# Fitting a minibinder to a PqqD family protein

An exposed β-strand offers backbone hydrogen bonds to a partner, but the surrounding side chains set further terms. On this PqqD family protein from Bacillota, aromatic and aliphatic groups lay beside acidic ones, so a binder had to cover nonpolar surface while accommodating nearby charge. All structures and binding effects described here were computed, and none has been tested by experiment.

Target sequence: MERFFVQKDDVMTFPIENGEALHNLINDEYFSLEEGLSTMIWDSLDGSISVEGIIDMISDQYQMDKSIVEKDTKDFINNLFENGLIEQIDK

Starting 80-residue minibinder: QAGIKKWEDLKRAGRKMPKKDRDEYRKNPEYVALKKRWIALAIKYEEEGEDEEILEELEEIEEEIEELEEEIEEEIAAAQ

The two are predicted to dock like this:
Amino acid sequence: MERFFVQKDDVMTFPIENGEALHNLINDEYFSLEEGLSTMIWDSLDGSISVEGIIDMISDQYQMDKSIVEKDTKDFINNLFENGLIEQIDK
Amino acid sequence: QAGIKKWEDLKRAGRKMPKKDRDEYRKNPEYVALKKRWIALAIKYEEEGEDEEILEELEEIEEEIEELEEEIEEEIAAAQ
């Protein structure tokens, strides 16, 4: 079953020198993502691509072992979810 | 490989967060531009050992943000 996520409306994204900064307006928490895999995943979380689609995209682009990409991507997305930065949507 | 870093020390002005009218702030282009500059410098300040020139810039931006927040709150109050 494919899962879809979207950045929460109250989370603002700001480009910074080596990545992106995130600001959660609800609780005034701040985060940063390094430019590369982290920002690519975050920027793709607009509800248009599933977690599985993101894994395929990364595996193809970087020619990486899909099982390694899967674990890394799911762990990262779980961290975003646990920090209240994304929400799951029904498709 | 992919990771997220939380910045505990950047929560300095949490009491000024506009909880009831977040759209009035989030969609205000002047507020967004000031916050963007502030965040970039605040992270740099923490990473580069609390440089005095960066601190001066942060303080100037914080004053501009505070003034804008007051203007936004006045406009919200006047519209009620």

In the starting model, binder residues 5 to 7 paired with the target strand spanning Tyr30 to Ser32. The binder's N-terminus lay against helical target residues, while its first two helices reached toward the target's Asp10, Met12 and Phe14. Each candidate was made from the best design so far and compared with it.

## Met17 to Ser and Arg22 to Met

The binder's loop residue Met17 touched target His23 and Leu25, and Arg22, in its first helix, also rested on Leu25. Mutating both left the ranking essentially unchanged, and neither mutation was kept. Ser17 made no lasting contact, whereas Met22 lay against target Asp10, Leu25 and Ile26, so a gain may have offset a loss.

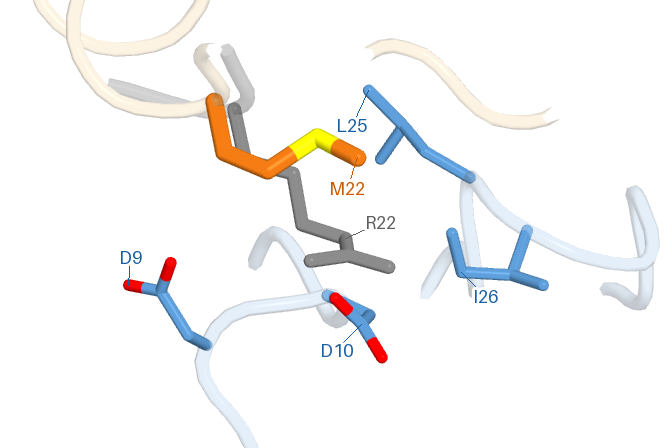
Arg22 to Met beside target Asp9, Asp10, Leu25 and Ile26, with the old binder overlaid on the new pose (old side chain gray, new orange, target blue). Each close-up shows one of several predicted models, with close polar atoms joined by dashes; the text counts only contacts that most of the models share.

## Lys6 to Glu

Lys6, in the binder's strand, lay against target Phe31 and formed a salt bridge with Glu29. The glutamate candidate ranked worse and could not be placed confidently on the target. Reversing the charge probably turned attraction to Glu29 into repulsion.

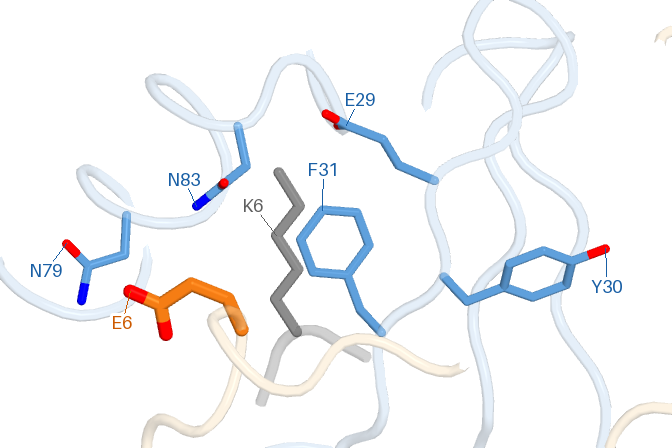
Lys6 to Glu, overlaid on the earlier pose, near target Glu29, Tyr30 and Phe31.

## Lys35 to Phe

From the binder's second helix, Lys35 touched target Phe14 and hydrogen-bonded to Tyr30. Phenylalanine here was predicted to diminish binding. No reliable pose emerged, but a rigid ring may have fitted poorly where a flexible chain had lain.

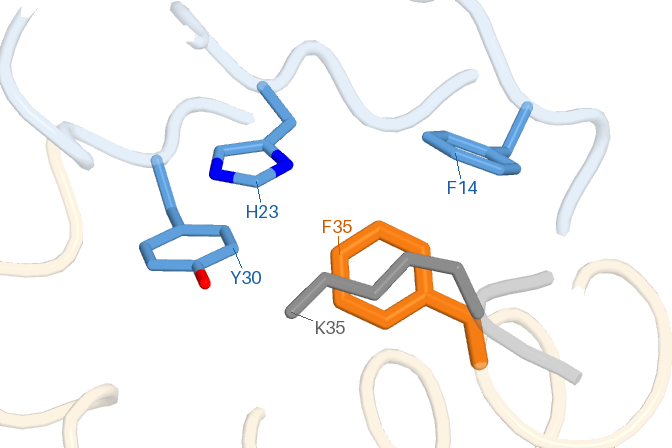
Lys35 to Phe beside target Phe14, His23 and Tyr30.

## Arg26 to Ala

Arg26, in the binder's first helix, formed a salt bridge with target Asp10, hydrogen-bonded to the Asp9 backbone and touched Met12. The alanine candidate scored about level and was not adopted. Ala26 only grazed Met12, but the binder's Arg22 now bonded to the backbone of target Lys8 and Asp9, perhaps compensating.

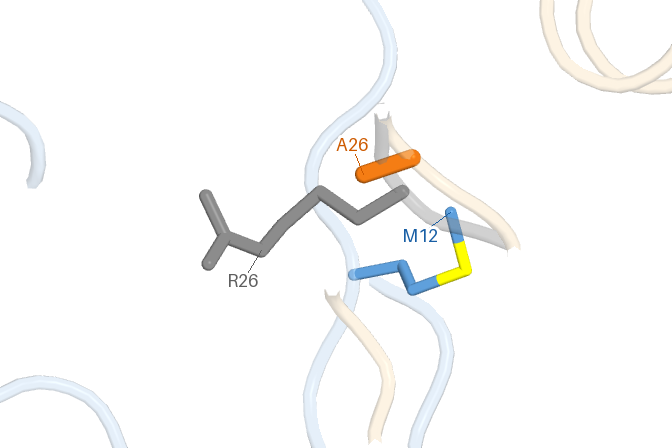
Arg26 to Ala beside target Met12, with the old binder overlaid on the new pose.

## Lys6 to Val and Leu10 to Trp

This candidate replaced both Lys6, the partner of target Glu29 and Phe31, and Leu10, a binder loop residue resting on target Tyr30. It came out behind in the prediction, with an uncertain pose. Valine could not form the salt bridge and tryptophan may have crowded Tyr30, but their effects could not be separated.

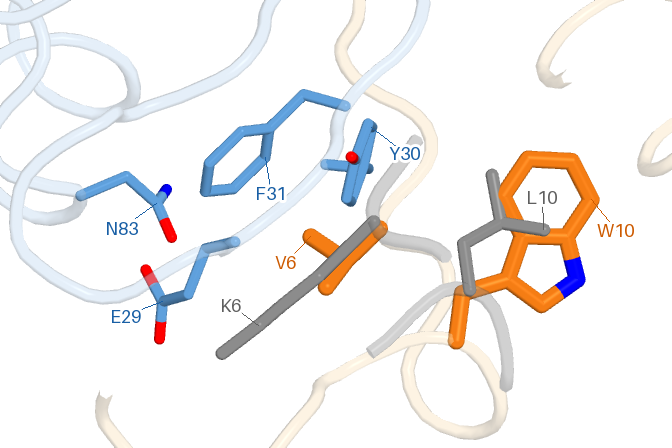
Lys6 to Val and Leu10 to Trp near target Glu29, Tyr30 and Phe31.

## Lys5 to Val

The binder's Lys5 paired with target Ser32 through a backbone hydrogen bond. With valine there, the candidate was expected to be a weaker binder, and its placement was unresolved. Valine has the same backbone groups and usually suits strands, so the known contact did not explain the result.

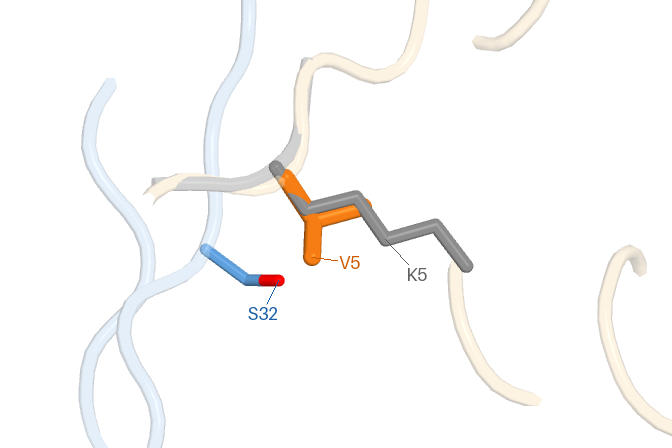
Lys5 to Val beside target Ser32.

## Leu10 to Phe and Lys35 to His

Both original binder residues contacted target Tyr30, and Lys35 also touched Phe14. The double mutation scored below the starting design and yielded no dependable pose. Each of these positions had now taken a ring in two lower-ranked candidates, suggesting limited room around Tyr30, though only Phe35 had been tested alone.

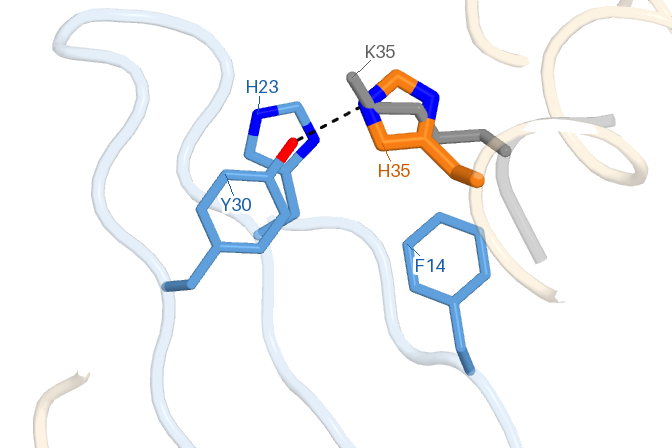
Lys35 to His beside target Phe14, His23 and Tyr30.

## Lys11 to Leu

Lys11, in a binder loop, lay against target Asp28. Leucine made no appreciable difference to predicted binding and was not retained. It had no persistent target contact, which suggested that the lysine had contributed little.

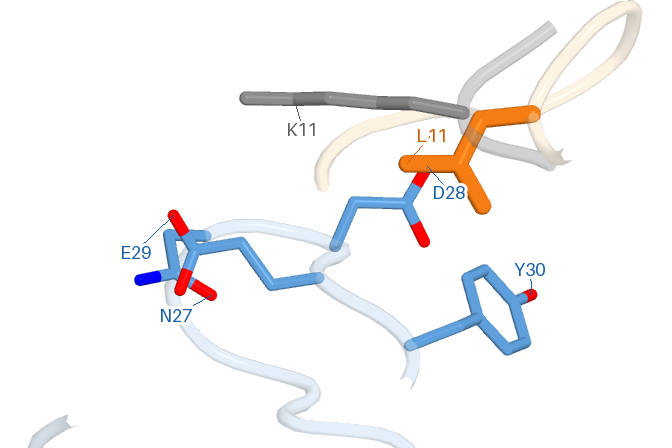
Lys11 to Leu near target Asn27, Asp28, Glu29 and Tyr30.

## Ala2 to Val and Lys35 to Met

Near the binder's N-terminus, Ala2 touched target Phe76 and made a backbone hydrogen bond to Asp72, while Lys35 met target Phe14 and Tyr30. This candidate ranked better and became the best design so far. Val2 nestled against Leu37, Asp72 and Phe76, and Met35 lay on Phe14 and Tyr30. Both original hydrogen bonds disappeared, so improved nonpolar contact at either position or both probably outweighed them.

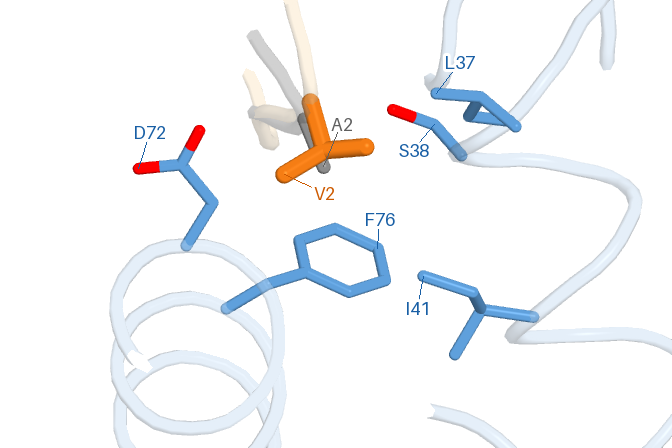
Ala2 to Val among target Leu37, Ser38, Ile41, Asp72 and Phe76.

## Arg12 to Met

The binder's loop residue Arg12 made a backbone hydrogen bond to target Asp28. Methionine was predicted to boost binding greatly and was carried forward. The new side chain only brushed target Tyr30, but elsewhere the binder's Lys19 gained a salt bridge with Asp28 and its Arg26 reached Leu25. The benefit may have been indirect, through a resettled loop, since the methionine's own contact hardly explained its size.

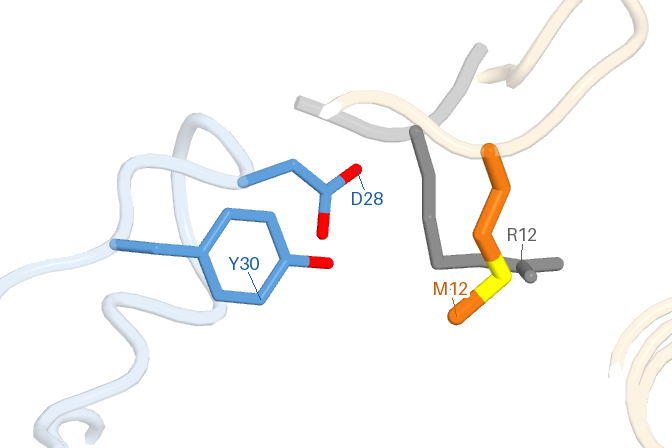
Binder Arg12 to Met near target Asp28 and Tyr30.

## Gln1 to Asn and Leu10 to Met

The binder's Gln1 by now only skimmed target Ser38 and Asp72, while Leu10 still rested on Tyr30. The candidate came out ahead in the prediction, and both mutations joined the best design so far. Asn1 lightly touched Leu37 and Ser38, Met10 kept the Tyr30 contact, and the binder's Tyr31 gained one with target Leu25. Flexible methionine may have fitted Tyr30 more comfortably, although neither mutation was tested alone.

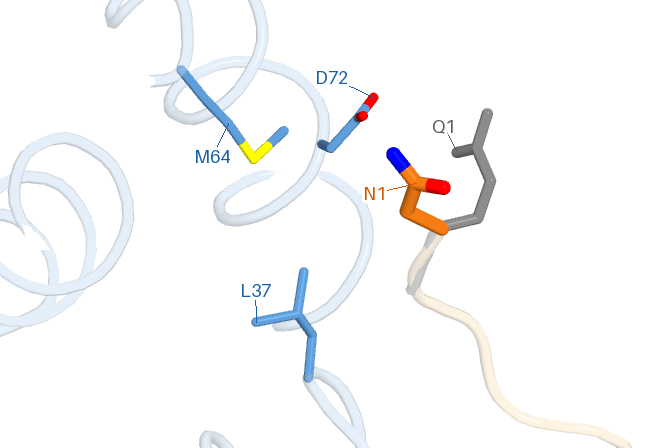
Gln1 to Asn near target Leu37, Met64 and Asp72.

## Arg22 to Lys and Arg26 to Gln

The binder's Arg22 now formed a salt bridge with target Asp10 and touched Leu25 and Ile26. Arg26 bonded to the Asp9 backbone and lay against Met12 and Leu25. Replacing both ranked far worse. Lys22 bonded instead to the backbone of target Lys8, Asp9 and Val11, and Gln26 to that of Thr13. These bonds apparently did not make up for losing the salt bridge and the cover over Leu25, which the binder's Tyr31 also left. Each arginine had earlier been replaced without penalty, so their value may have been shared or dependent on the intervening mutations.

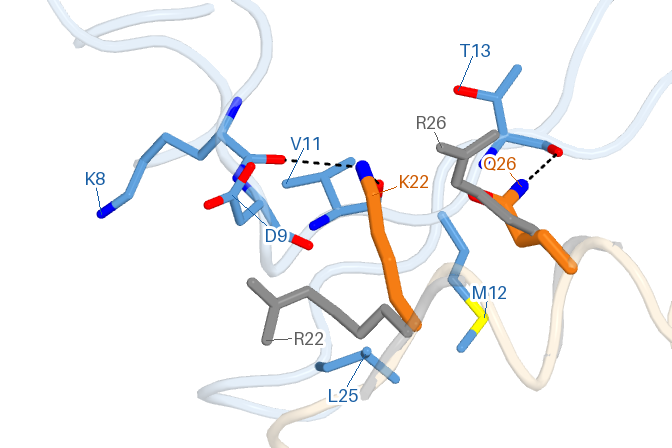
Arg22 to Lys and Arg26 to Gln near target Lys8, Asp9, Val11, Met12, Thr13 and Leu25, with the old binder overlaid on the new pose.

## Val2 to Lys and Trp7 to Tyr

The binder's Val2 sat against target Leu37, Asp72 and Phe76. Its strand residue Trp7 spanned Tyr30 to Ser32, hydrogen-bonding to both. Together, the mutations were expected to weaken binding. Tyr7 preserved the strand contacts, but Lys2 found no stable partner, despite its charge being opposite to Asp72's. Losing the valine's nonpolar contacts was one plausible cause.

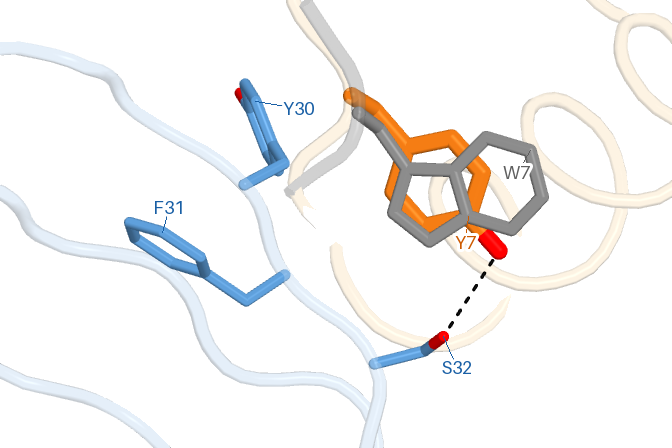
Trp7 to Tyr beside target Tyr30, Phe31 and Ser32.

## Trp7 to Tyr and Tyr31 to Trp

This candidate altered Trp7, on the target's Tyr30 to Ser32 strand, and Tyr31, which reached from the binder's second helix to target Met12 and Leu25. It scored below the best design so far. Tyr7 again kept its contacts, while Trp31 touched only Met12. The binder's Arg22 lost close contact with target Asp10 and Ile26, and its Asp23 approached the like-charged Asp10. The larger ring may have disturbed this region, though a cost from the smaller Tyr7 remained possible.

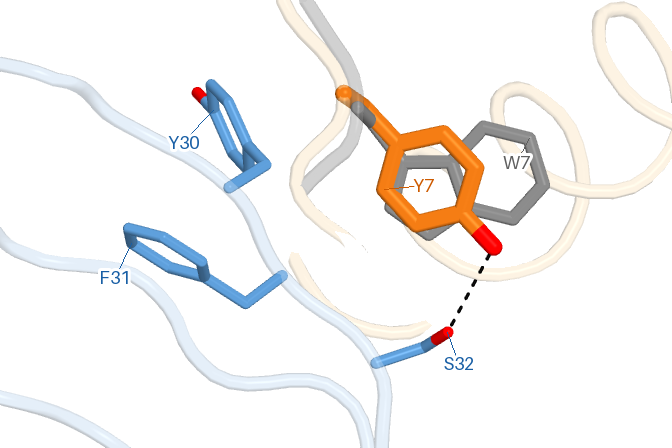
Trp7 to Tyr against target Tyr30, Phe31 and Ser32.

## Val2 to Lys and Lys36 to Tyr

Val2 contacted target Leu37, Asp72 and Phe76, while Lys36, in the binder's second helix, touched target Phe14. The pair of mutations was predicted to diminish binding sharply. Lys2 again lacked a steady contact. Tyr36 lay on Phe14 and hydrogen-bonded to His23, but the binder shifted, losing its Met10 contact with Tyr30 and its Arg22 salt bridge with Asp10. Accommodating the ring may have cost these established interactions.

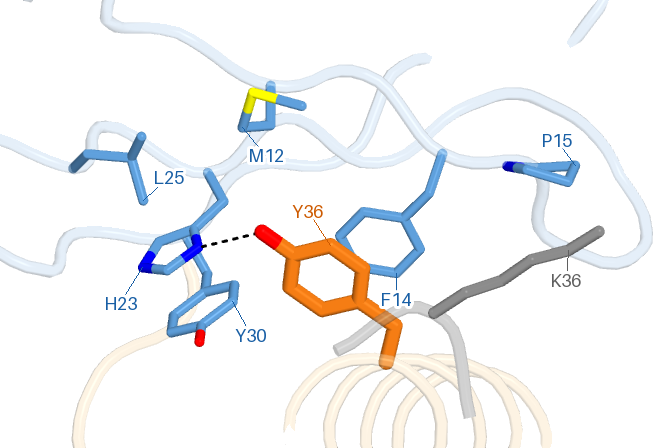
Lys36 to Tyr near target Phe14, Pro15, His23 and Tyr30.

## Arg26 to Lys and Lys36 to Tyr

The binder's Arg26 touched target Asp9, Met12 and Leu25, and its Lys36 touched Phe14. This candidate came out far behind in the prediction. Lys26 formed salt bridges with Asp9 and Asp10, and Tyr36 lay on Phe14 and bonded to the Pro15 backbone. However, the binder's Arg22 lost Asp10 and Leu25. Both Tyr36 candidates thus broke the same salt bridge, casting suspicion on the tyrosine without isolating its effect.

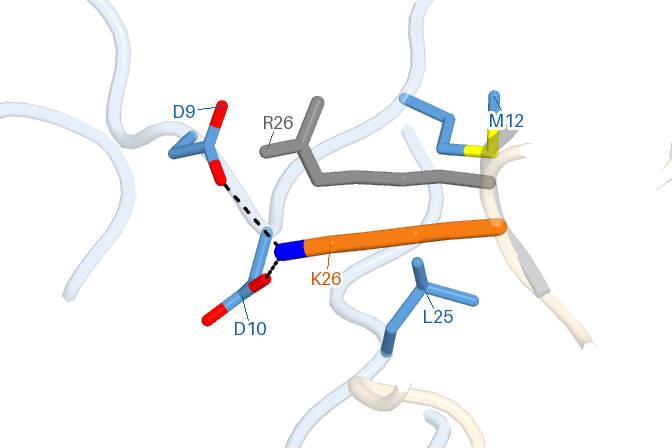
Arg26 to Lys near target Asp9, Asp10, Met12 and Leu25.

## What the predictions favored

The best design overall carried Gln1 to Asn, Ala2 to Val, Leu10 to Met, Arg12 to Met and Lys35 to Met. It ranked far better than the start, with a confidently modeled interface.

Final sequence: NVGIKKWEDMKMAGRKMPKKDRDEYRKNPEYVALMKRWIALAIKYEEEGEDEEILEELEEIEEEIEELEEEIEEEIAAAQ

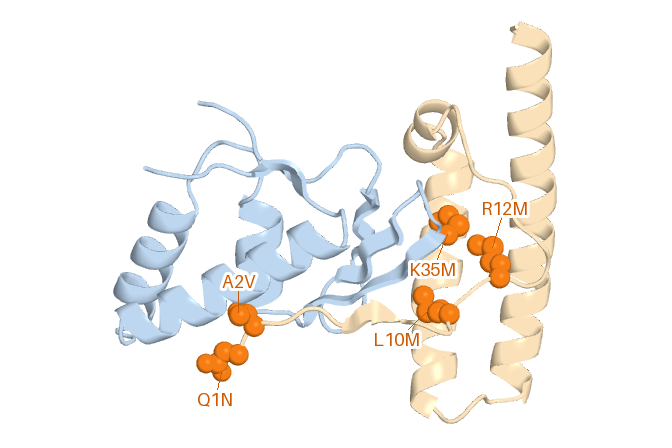
The final complex, with the target pale blue, the binder pale orange and the mutated side chains as orange spheres.

The predictions favored a paired strand with nonpolar contacts on either side. In that strand, the binder kept Lys5 opposite target Ser32, a positive Lys6 beside Glu29, and the large aromatic Trp7 across Tyr30 to Ser32. On one side, compact Val2 met target Leu37 and Phe76, and Ile4 met Phe31 and Leu33. On the other, flexible methionines at binder positions 10 and 35 joined Trp38 and Ile39 around target Tyr30 and Phe14. Methionine at binder position 12 gave the clearest single gain despite little direct contact. The binder's Arg22 and Arg26 served both the target's acidic loop and Leu25, which Tyr31 helped cover.

Taken singly, Glu6, Val5 and Phe35 were disfavored in the binder. With less certainty, because they came in pairs, the predictions also argued against rings at positions 10 and 36, Lys2, Tyr7, Trp31 and replacing both arginines together. New hydrogen bonds or salt bridges were no advantage in candidates that gave up the existing fit.